# Fitting a nanobody to CutA, side chain by side chain

An asparagine at the end of a helix sits in the middle of this binding site, where three side chains of the starting nanobody meet it with hydrogen bonds. It belongs to our target, the divalent-cation tolerance protein CutA from Hyphomicrobium. Every structure and binding effect here is computed, and none is measured.

Target sequence: MSTNDKPPSRDIEEEPATPAGDVVMIYATFPDRSAALALGRELVEQGLAGCINVLPAMTSIYVWKGETETAEEAVLIAKLSRQGADRAVAHIVANHPYETPAVLVVPVVGGSSDYLNWVVGGTRP

Starting nanobody: QVQLVESGGGLVRTGGSLRLSCAASGSTSDIDLWKWYRQAPGLQREWIATIKSSGSIYYASSVEGRFTGSRENEETVYLYLNNLEPEDTAVYYCEVWIAKKSKSYWGQGTQVTVSS

Computed backbone of the complex, before any changes:
Amino acid sequence: MSTNDKPPSRDIEEEPATPAGDVVMIYATFPDRSAALALGRELVEQGLAGCINVLPAMTSIYVWKGETETAEEAVLIAKLSRQGADRAVAHIVANHPYETPAVLVVPVVGGSSDYLNWVVGGTRP
Amino acid sequence: QVQLVESGGGLVRTGGSLRLSCAASGSTSDIDLWKWYRQAPGLQREWIATIKSSGSIYYASSVEGRFTGSRENEETVYLYLNNLEPEDTAVYYCEVWIAKKSKSYWGQGTQVTVSS
């Protein structure tokens, strides 16, 4: 039964068109909640992110000039299509109060499909 | 406690040039970012350039190569608008951000009108 043993061309008709890699998160740190909110709002309004979240407080610990430093900061998380990531990073860097801000792109490897679709649809192409 | 005044707008022909200025008064030594925006009637405000206190300057792709920002001192920045086209017609705004106060201040804007 040779023809029945071949897999059908199911990837043409049955394949979901939702690759997990179509969404990324951007993680960026800010001196405070107000700065993160101001820039995060702009990302959404300009279609650079589908949505954003602000974590209003976190503690950063790092070494600076040989000393361990502690700072209180805020976190911006932006969710957007992968195709828009470079534009979003560039906008955050250009408008960040720090000269060399922490701005990281984190791949999304899965999630609820309706939410992932919504994020991509909210990000301009 | 920072006040901003934009100036230098006006009517110019297509292909013309203008120099906009943003003059700050008050407690200006703590300004971290100088930002230029523009807004045409009925459209959303558009970011066009940022000048950081470090001297780094960034431009939106829509104006890169035609507009040039500069910082004269702690109180004044300029935006040179070259090769103007009718789609550059807008009110141009200056904003400053002061991280230590978590606060921005805005000017009232200066009108730029580019005629064909």

Numbering runs sequentially along each chain, with no antibody scheme. Mutations are always in the binder, and each trial is compared with the working design, the best one so far.

## CDR2 and the end of the helix

Trial 1. The binder's S56 hydrogen-bonds to target E99, while K103 in CDR3 has no steady partner. Does S56T with K103R help, hurt or make no difference?

Result: No predicted difference, so neither is kept. Threonine retains a hydroxyl and the bond to target E99, and R103 finds no lasting contact.

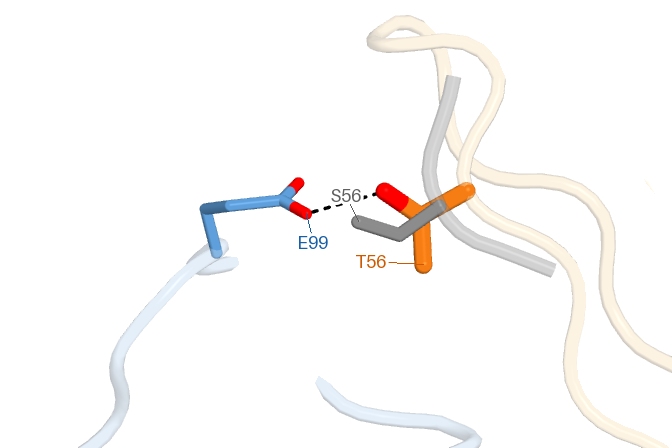
S56T beside target E99, with the old side chain in gray, the new one in orange and the target in blue. Each close-up shows one of several predicted models, with close polar atoms joined by dashes; some don't hold up in repeat predictions, and the text doesn't count them.

Trial 2. The binder's K52 hydrogen-bonds to the backbone of target V93, H96 and Y98. Is K52F, together with S56D beside target E99, bad news for binding?

Result: Yes, the prediction is far worse, and no reliable pose emerges. Phenylalanine cannot donate lysine's hydrogen bonds, and aspartate may repel the target's glutamate. Either could be responsible.

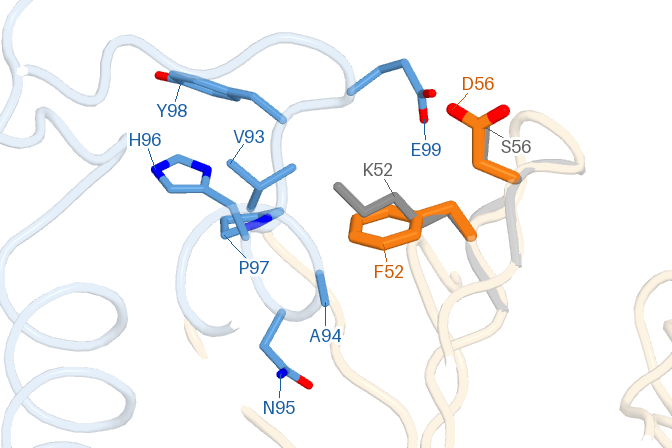
K52F and S56D laid onto the earlier pose, along target V93 to E99.

Trial 3. Y58 in CDR2 rests against target V93 and A94. Were the binder to carry Y58D, plus K52I at the backbone-binding lysine, how would it fare?

Result: Likely far worse than the working design. The binder has no convincing placement, plausibly because it gives up both hydrogen bonds and aromatic packing.

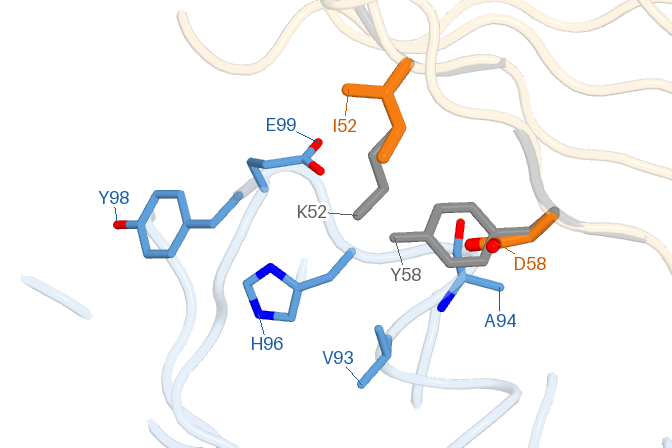
K52I and Y58D laid onto the earlier pose, near target V93, A94, H96 and Y98.

## CDR3 and the target's prolines

Trial 4. The binder's A99 only grazes target D32 and P97, and its K101 holds no steady contact. Would you expect A99M with K101E to loosen the binder's hold?

Result: No, the predicted hold is far tighter, and both join the working design. M99 lies against target P31, and framework Y37 adds packing on target E42. Methionine probably reaches nonpolar surface that alanine cannot, though E101, still without a partner, may contribute through its charge.

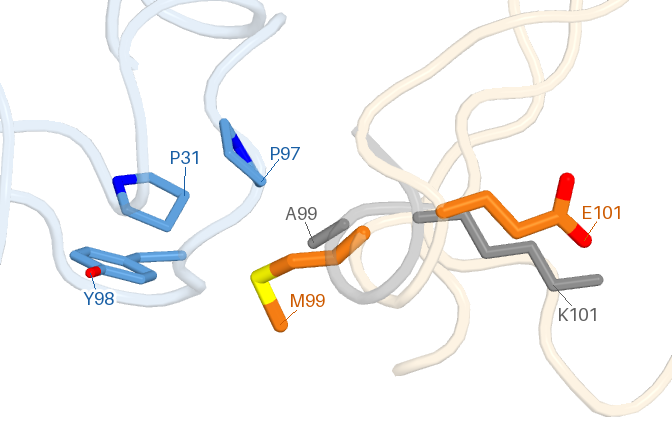
A99M and K101E, with target P31, P97 and Y98.

Trial 5. The binder's W97 lies against target S34 and A35. How would you rate W97Y: helpful, harmful or neutral?

Result: Very harmful in the prediction, which yields no dependable pose. In this setting, the smaller ring may fail to replace tryptophan's broad packing surface.

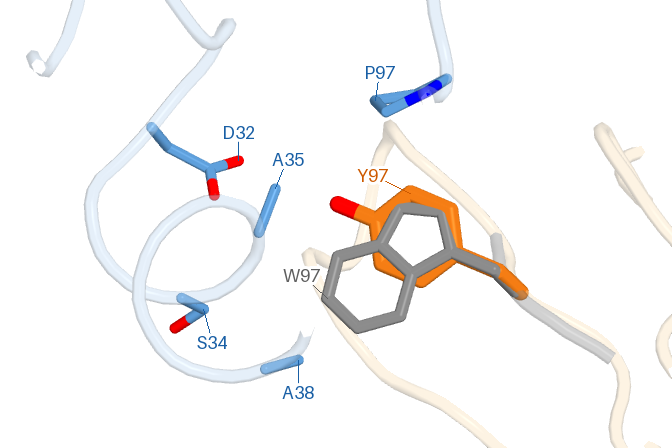
W97Y laid onto the earlier pose, near target D32, S34, A35 and P97.

Trial 6. Is W97L, which puts an aliphatic side chain at that same contact with target S34 and A35, bad news?

Result: Yes, predicted binding is worse. L97 and M99 now both touch target P97, and the binder's S102 gains a backbone hydrogen bond with target S34. These gains apparently fall short of replacing the ring.

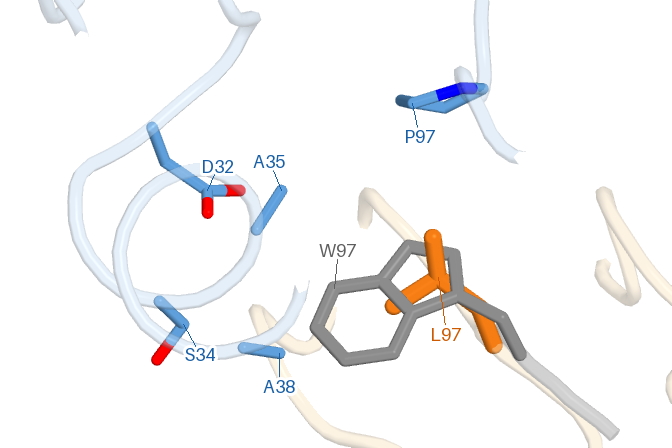
W97L among target S34, A35 and P97.

Trial 7. How would the binder fare with W97Y, again facing target S34 and A35, plus K103E at a position with no steady contact?

Result: Likely far worse, with no trustworthy pose. The charge reversal does not rescue the tyrosine.

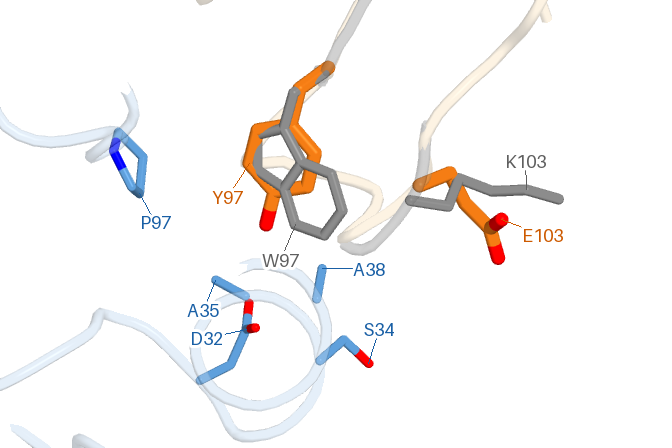
W97Y and K103E laid onto the earlier pose, near target D32, S34 and A35.

## Around target A94 and N95

Trial 8. In the working design, K35 of CDR1 forms a salt bridge with target E42 and both touches and hydrogen-bonds to target N95. Would you expect K35T to loosen the hold?

Result: Yes, the modelled hold loosens greatly. T35 scarcely reaches target N95, and a new salt bridge from binder R45 to target E45 does not compensate. Threonine seems to lack the length and charge for this spot.

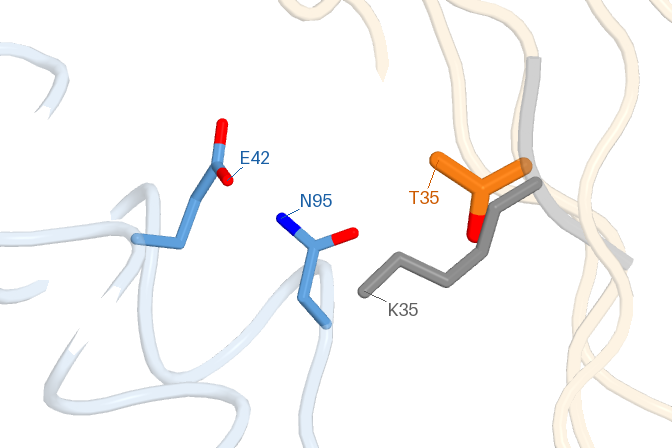
K35T with target E42 and N95.

Trial 9. The binder's S56 bonds to target E99, and its Y58 covers target V93 and A94. Does S56Y with Y58M help, hurt or change nothing?

Result: It hurts badly in the prediction, leaving no credible pose. Tyrosine may crowd serine's place, or methionine may be a poor substitute for a flat ring.

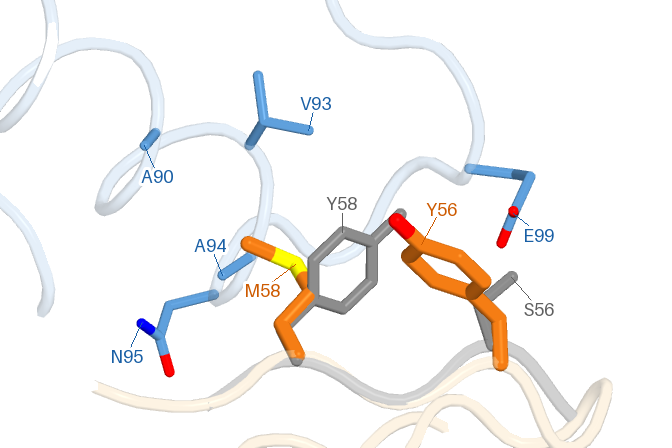
S56Y and Y58M laid onto the earlier pose, near target V93, A94 and E99.

## CDR3 and its neighbouring loops

Trial 10. The binder's K103 still has no steady contact with CutA. Is K103R alone bad news?

Result: No, it is predicted good news, and R103 is carried forward. Arginine makes no steady contact either, so the contacts do not explain the gain. Its neutral showing in trial 1 involves an earlier design and comes paired with S56T.

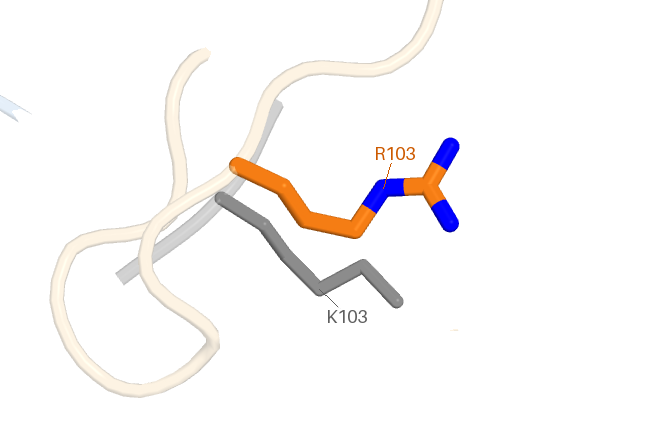
K103R, with no target residue close enough to draw.

Trial 11. T50 in CDR2 touches target A94 and hydrogen-bonds to N95, while the binder's W97 still sits on target S34 and A35. Were the binder to carry T50A and W97Y, how would it fare?

Result: Likely better, and both enter the working design. A50 only brushes target A94, but Y97 packs against target P31, A35 and P97 and hydrogen-bonds to D32. The binder's S102 gains packing on target D32 and a backbone hydrogen bond with S34. Framework Q44 meets target E45, while binder L33 loses target H96.

The same tyrosine does badly in trials 5 and 7, so context matters. Perhaps the smaller A50 lets the binder settle where tyrosine fits. However, T50A is never tried alone, and R103 is also new since those trials.

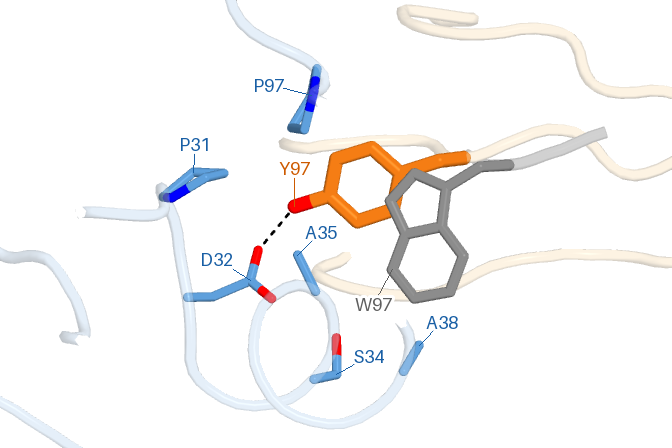
W97Y among target P31, D32, A35 and P97.

Trial 12. The binder's Y58 now rests on target A94, and its M99 on target P31 and Y98. Would you expect Y58N with M99Y to loosen the hold?

Result: Yes, the computed hold is far weaker, with no reliable pose. Asparagine offers less packing surface, and a rigid ring may not fit where methionine bends.

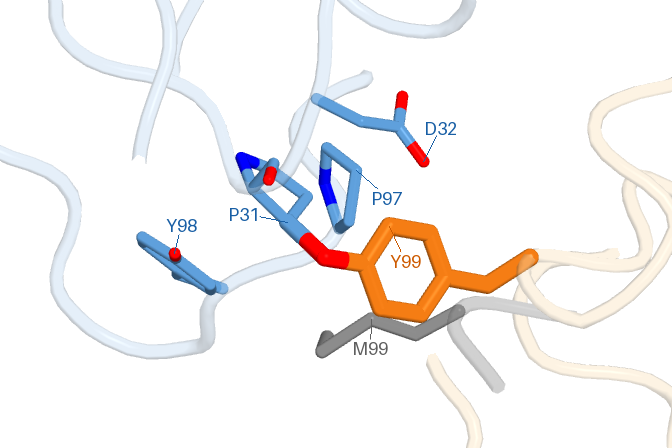
M99Y near target P31, D32, P97 and Y98.

Trial 13. The binder's own D32, in CDR1, just skims target P97, while its Y58 leans on target A94. Is D32F with Y58H helpful, harmful or neutral?

Result: Predicted to be very harmful. F32 still skims target P97 and H58 still leans on target A94, so the contacts leave this large loss unexplained.

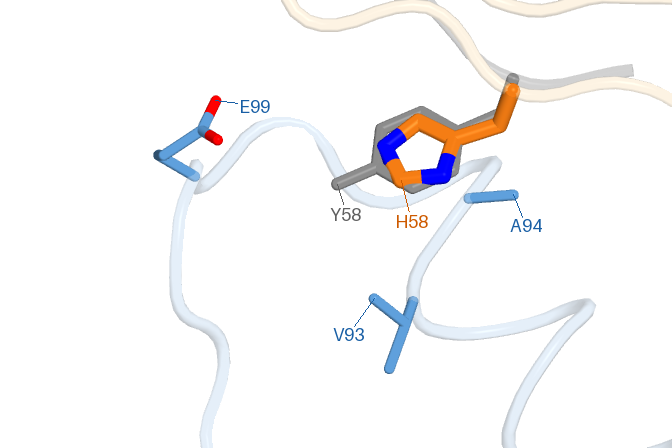
Y58H beside target V93, A94 and E99.

## The serines facing target D32 and E99

Trial 14. S102 in CDR3 touches and hydrogen-bonds to target D32, and has a backbone hydrogen bond with target S34. Is S102I bad news?

Result: Yes, predicted binding is worse. I102 still touches target D32, but both hydrogen bonds vanish and binder Y97 slips off target P31. A small hydroxyl probably suits the carboxylate better than a branched hydrocarbon does.

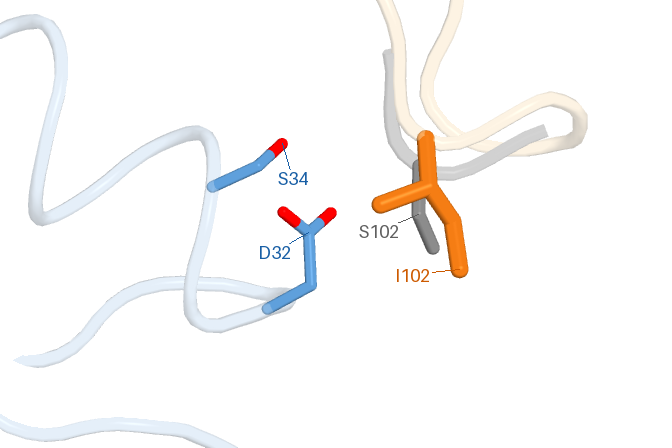
S102I with target D32 and S34.

Trial 15. The binder's K52 bonds to the backbone of target V93, H96 and Y98 and leans on E99, the partner of binder S56. How would K52L with S56Y fare?

Result: Likely far worse, without a convincing pose. Leucine cannot donate hydrogen bonds to backbone carbonyls, though the bulky Y56 may share the blame.

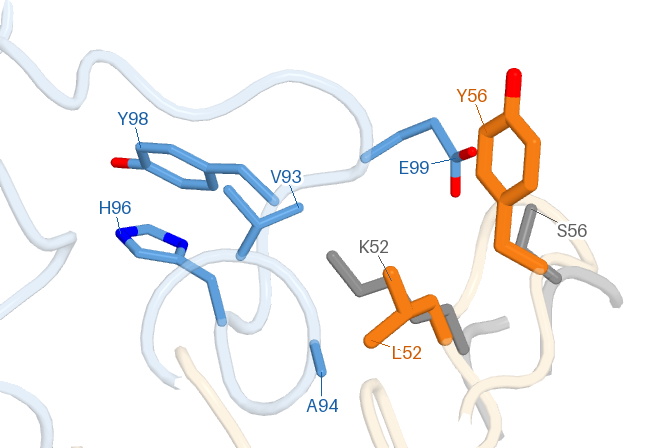
K52L and S56Y laid onto the earlier pose, near target V93, H96, Y98 and E99.

Trial 16. The binder's S54 hydrogen-bonds to target E99, as its S102 does to target D32. Would you expect S54G with S102D to loosen the hold?

Result: Yes, it is predicted to loosen greatly. G54 hardly meets target E99, and D102 puts a negative charge beside target D32. Repulsion and lost bonds probably outweigh an extra hydrogen bond to target S34 and a regained salt bridge from binder K35 to target E42.

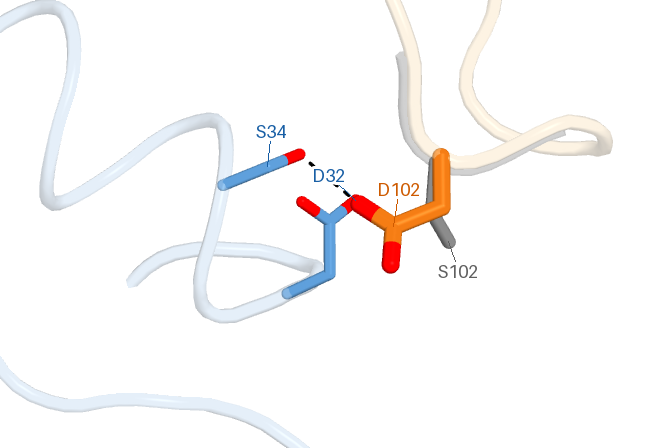
S102D with target D32 and S34.

## From target P31 across to N95

Trial 17. The binder's M99 touches target P31 and Y98. Does M99W help, hurt or make no difference?

Result: It hurts predicted binding badly. W99 keeps target P31 but loses Y98. Binder L33 also leaves target P97, and binder S102 loses its hydrogen bond to target D32, suggesting that the large ring pushes nearby contacts apart.

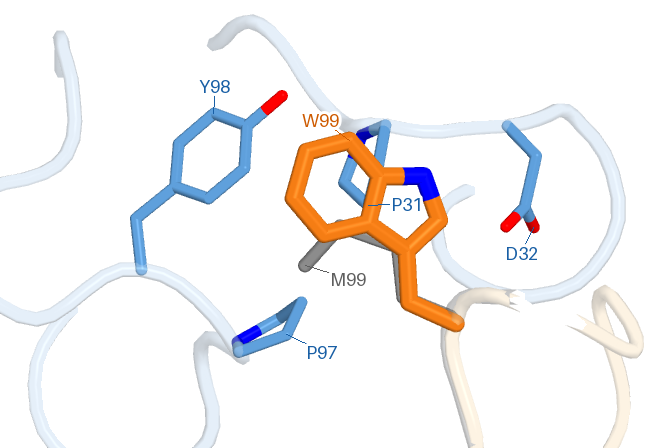
M99W near target P31, D32, P97 and Y98.

Trial 18. The binder's K35 touches and bonds to target N95, and its Y58 covers target A94. Is K35G with Y58I bad news?

Result: Yes, the prediction is far worse and offers no dependable pose. Glycine has no side chain to reach the asparagine, and isoleucine may pack less well than a ring.

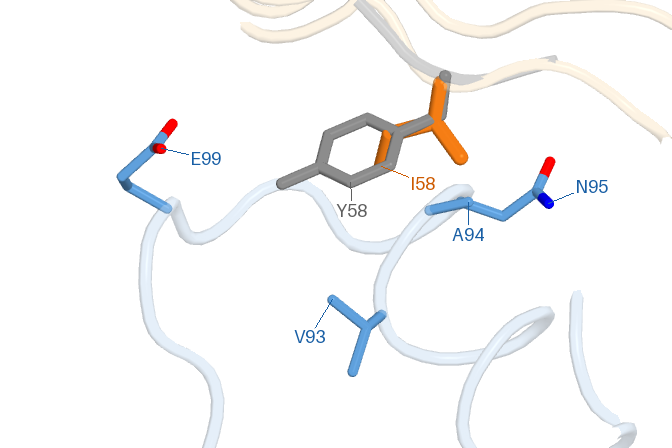
Y58I laid onto the earlier pose, near target V93, A94 and N95.

## What CutA wants from a binder

The best design overall comes from trial 11. It carries T50A, W97Y, A99M, K101E and K103R, and is predicted to bind far better than the starting nanobody, with a confidently modelled interface.

Final sequence: QVQLVESGGGLVRTGGSLRLSCAASGSTSDIDLWKWYRQAPGLQREWIAAIKSSGSIYYASSVEGRFTGSRENEETVYLYLNNLEPEDTAVYYCEVYIMKESRSYWGQGTQVTVSS

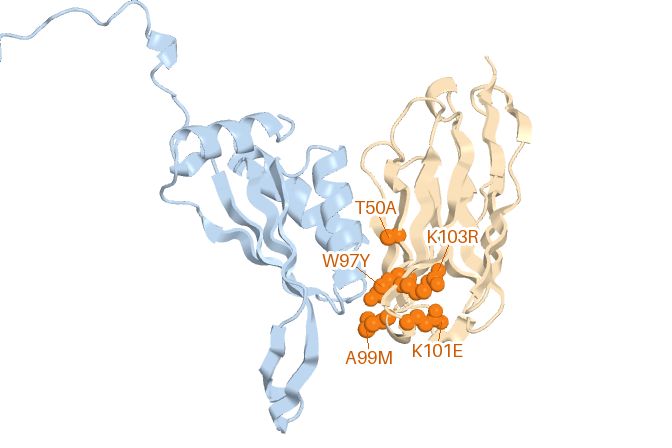
The final complex, with CutA in pale blue, the binder in pale orange and the side chains that differ from the start as orange spheres.

Around the end of the target's helix, the predictions favor long hydrogen-bond donors: binder K35 for target N95, and binder K52 for the backbone of target V93, H96 and Y98. The binder's aromatics flank them, with W47 over target H91, A94 and N95, Y58 on target A94, and Y37 at target E42. Of these, only K35 is tested alone. K52 and Y58 change only in pairs, and W47 and Y37 never change.

At the target's acidic residues, the predictions favor small hydroxyls on the binder: S54 and S56 for target E99, and S102 for target D32. Near the prolines, they favor a flexible methionine at binder position 99 and an aromatic at 97, where tyrosine succeeds only in the design that also has A50 and R103. Arginine is favored at 103 despite having no steady contact.

The changes they disfavor are shortening the two contact lysines or making them hydrophobic, replacing Y58, putting a large ring at binder position 99, and setting bulky or negative side chains against target D32 and E99.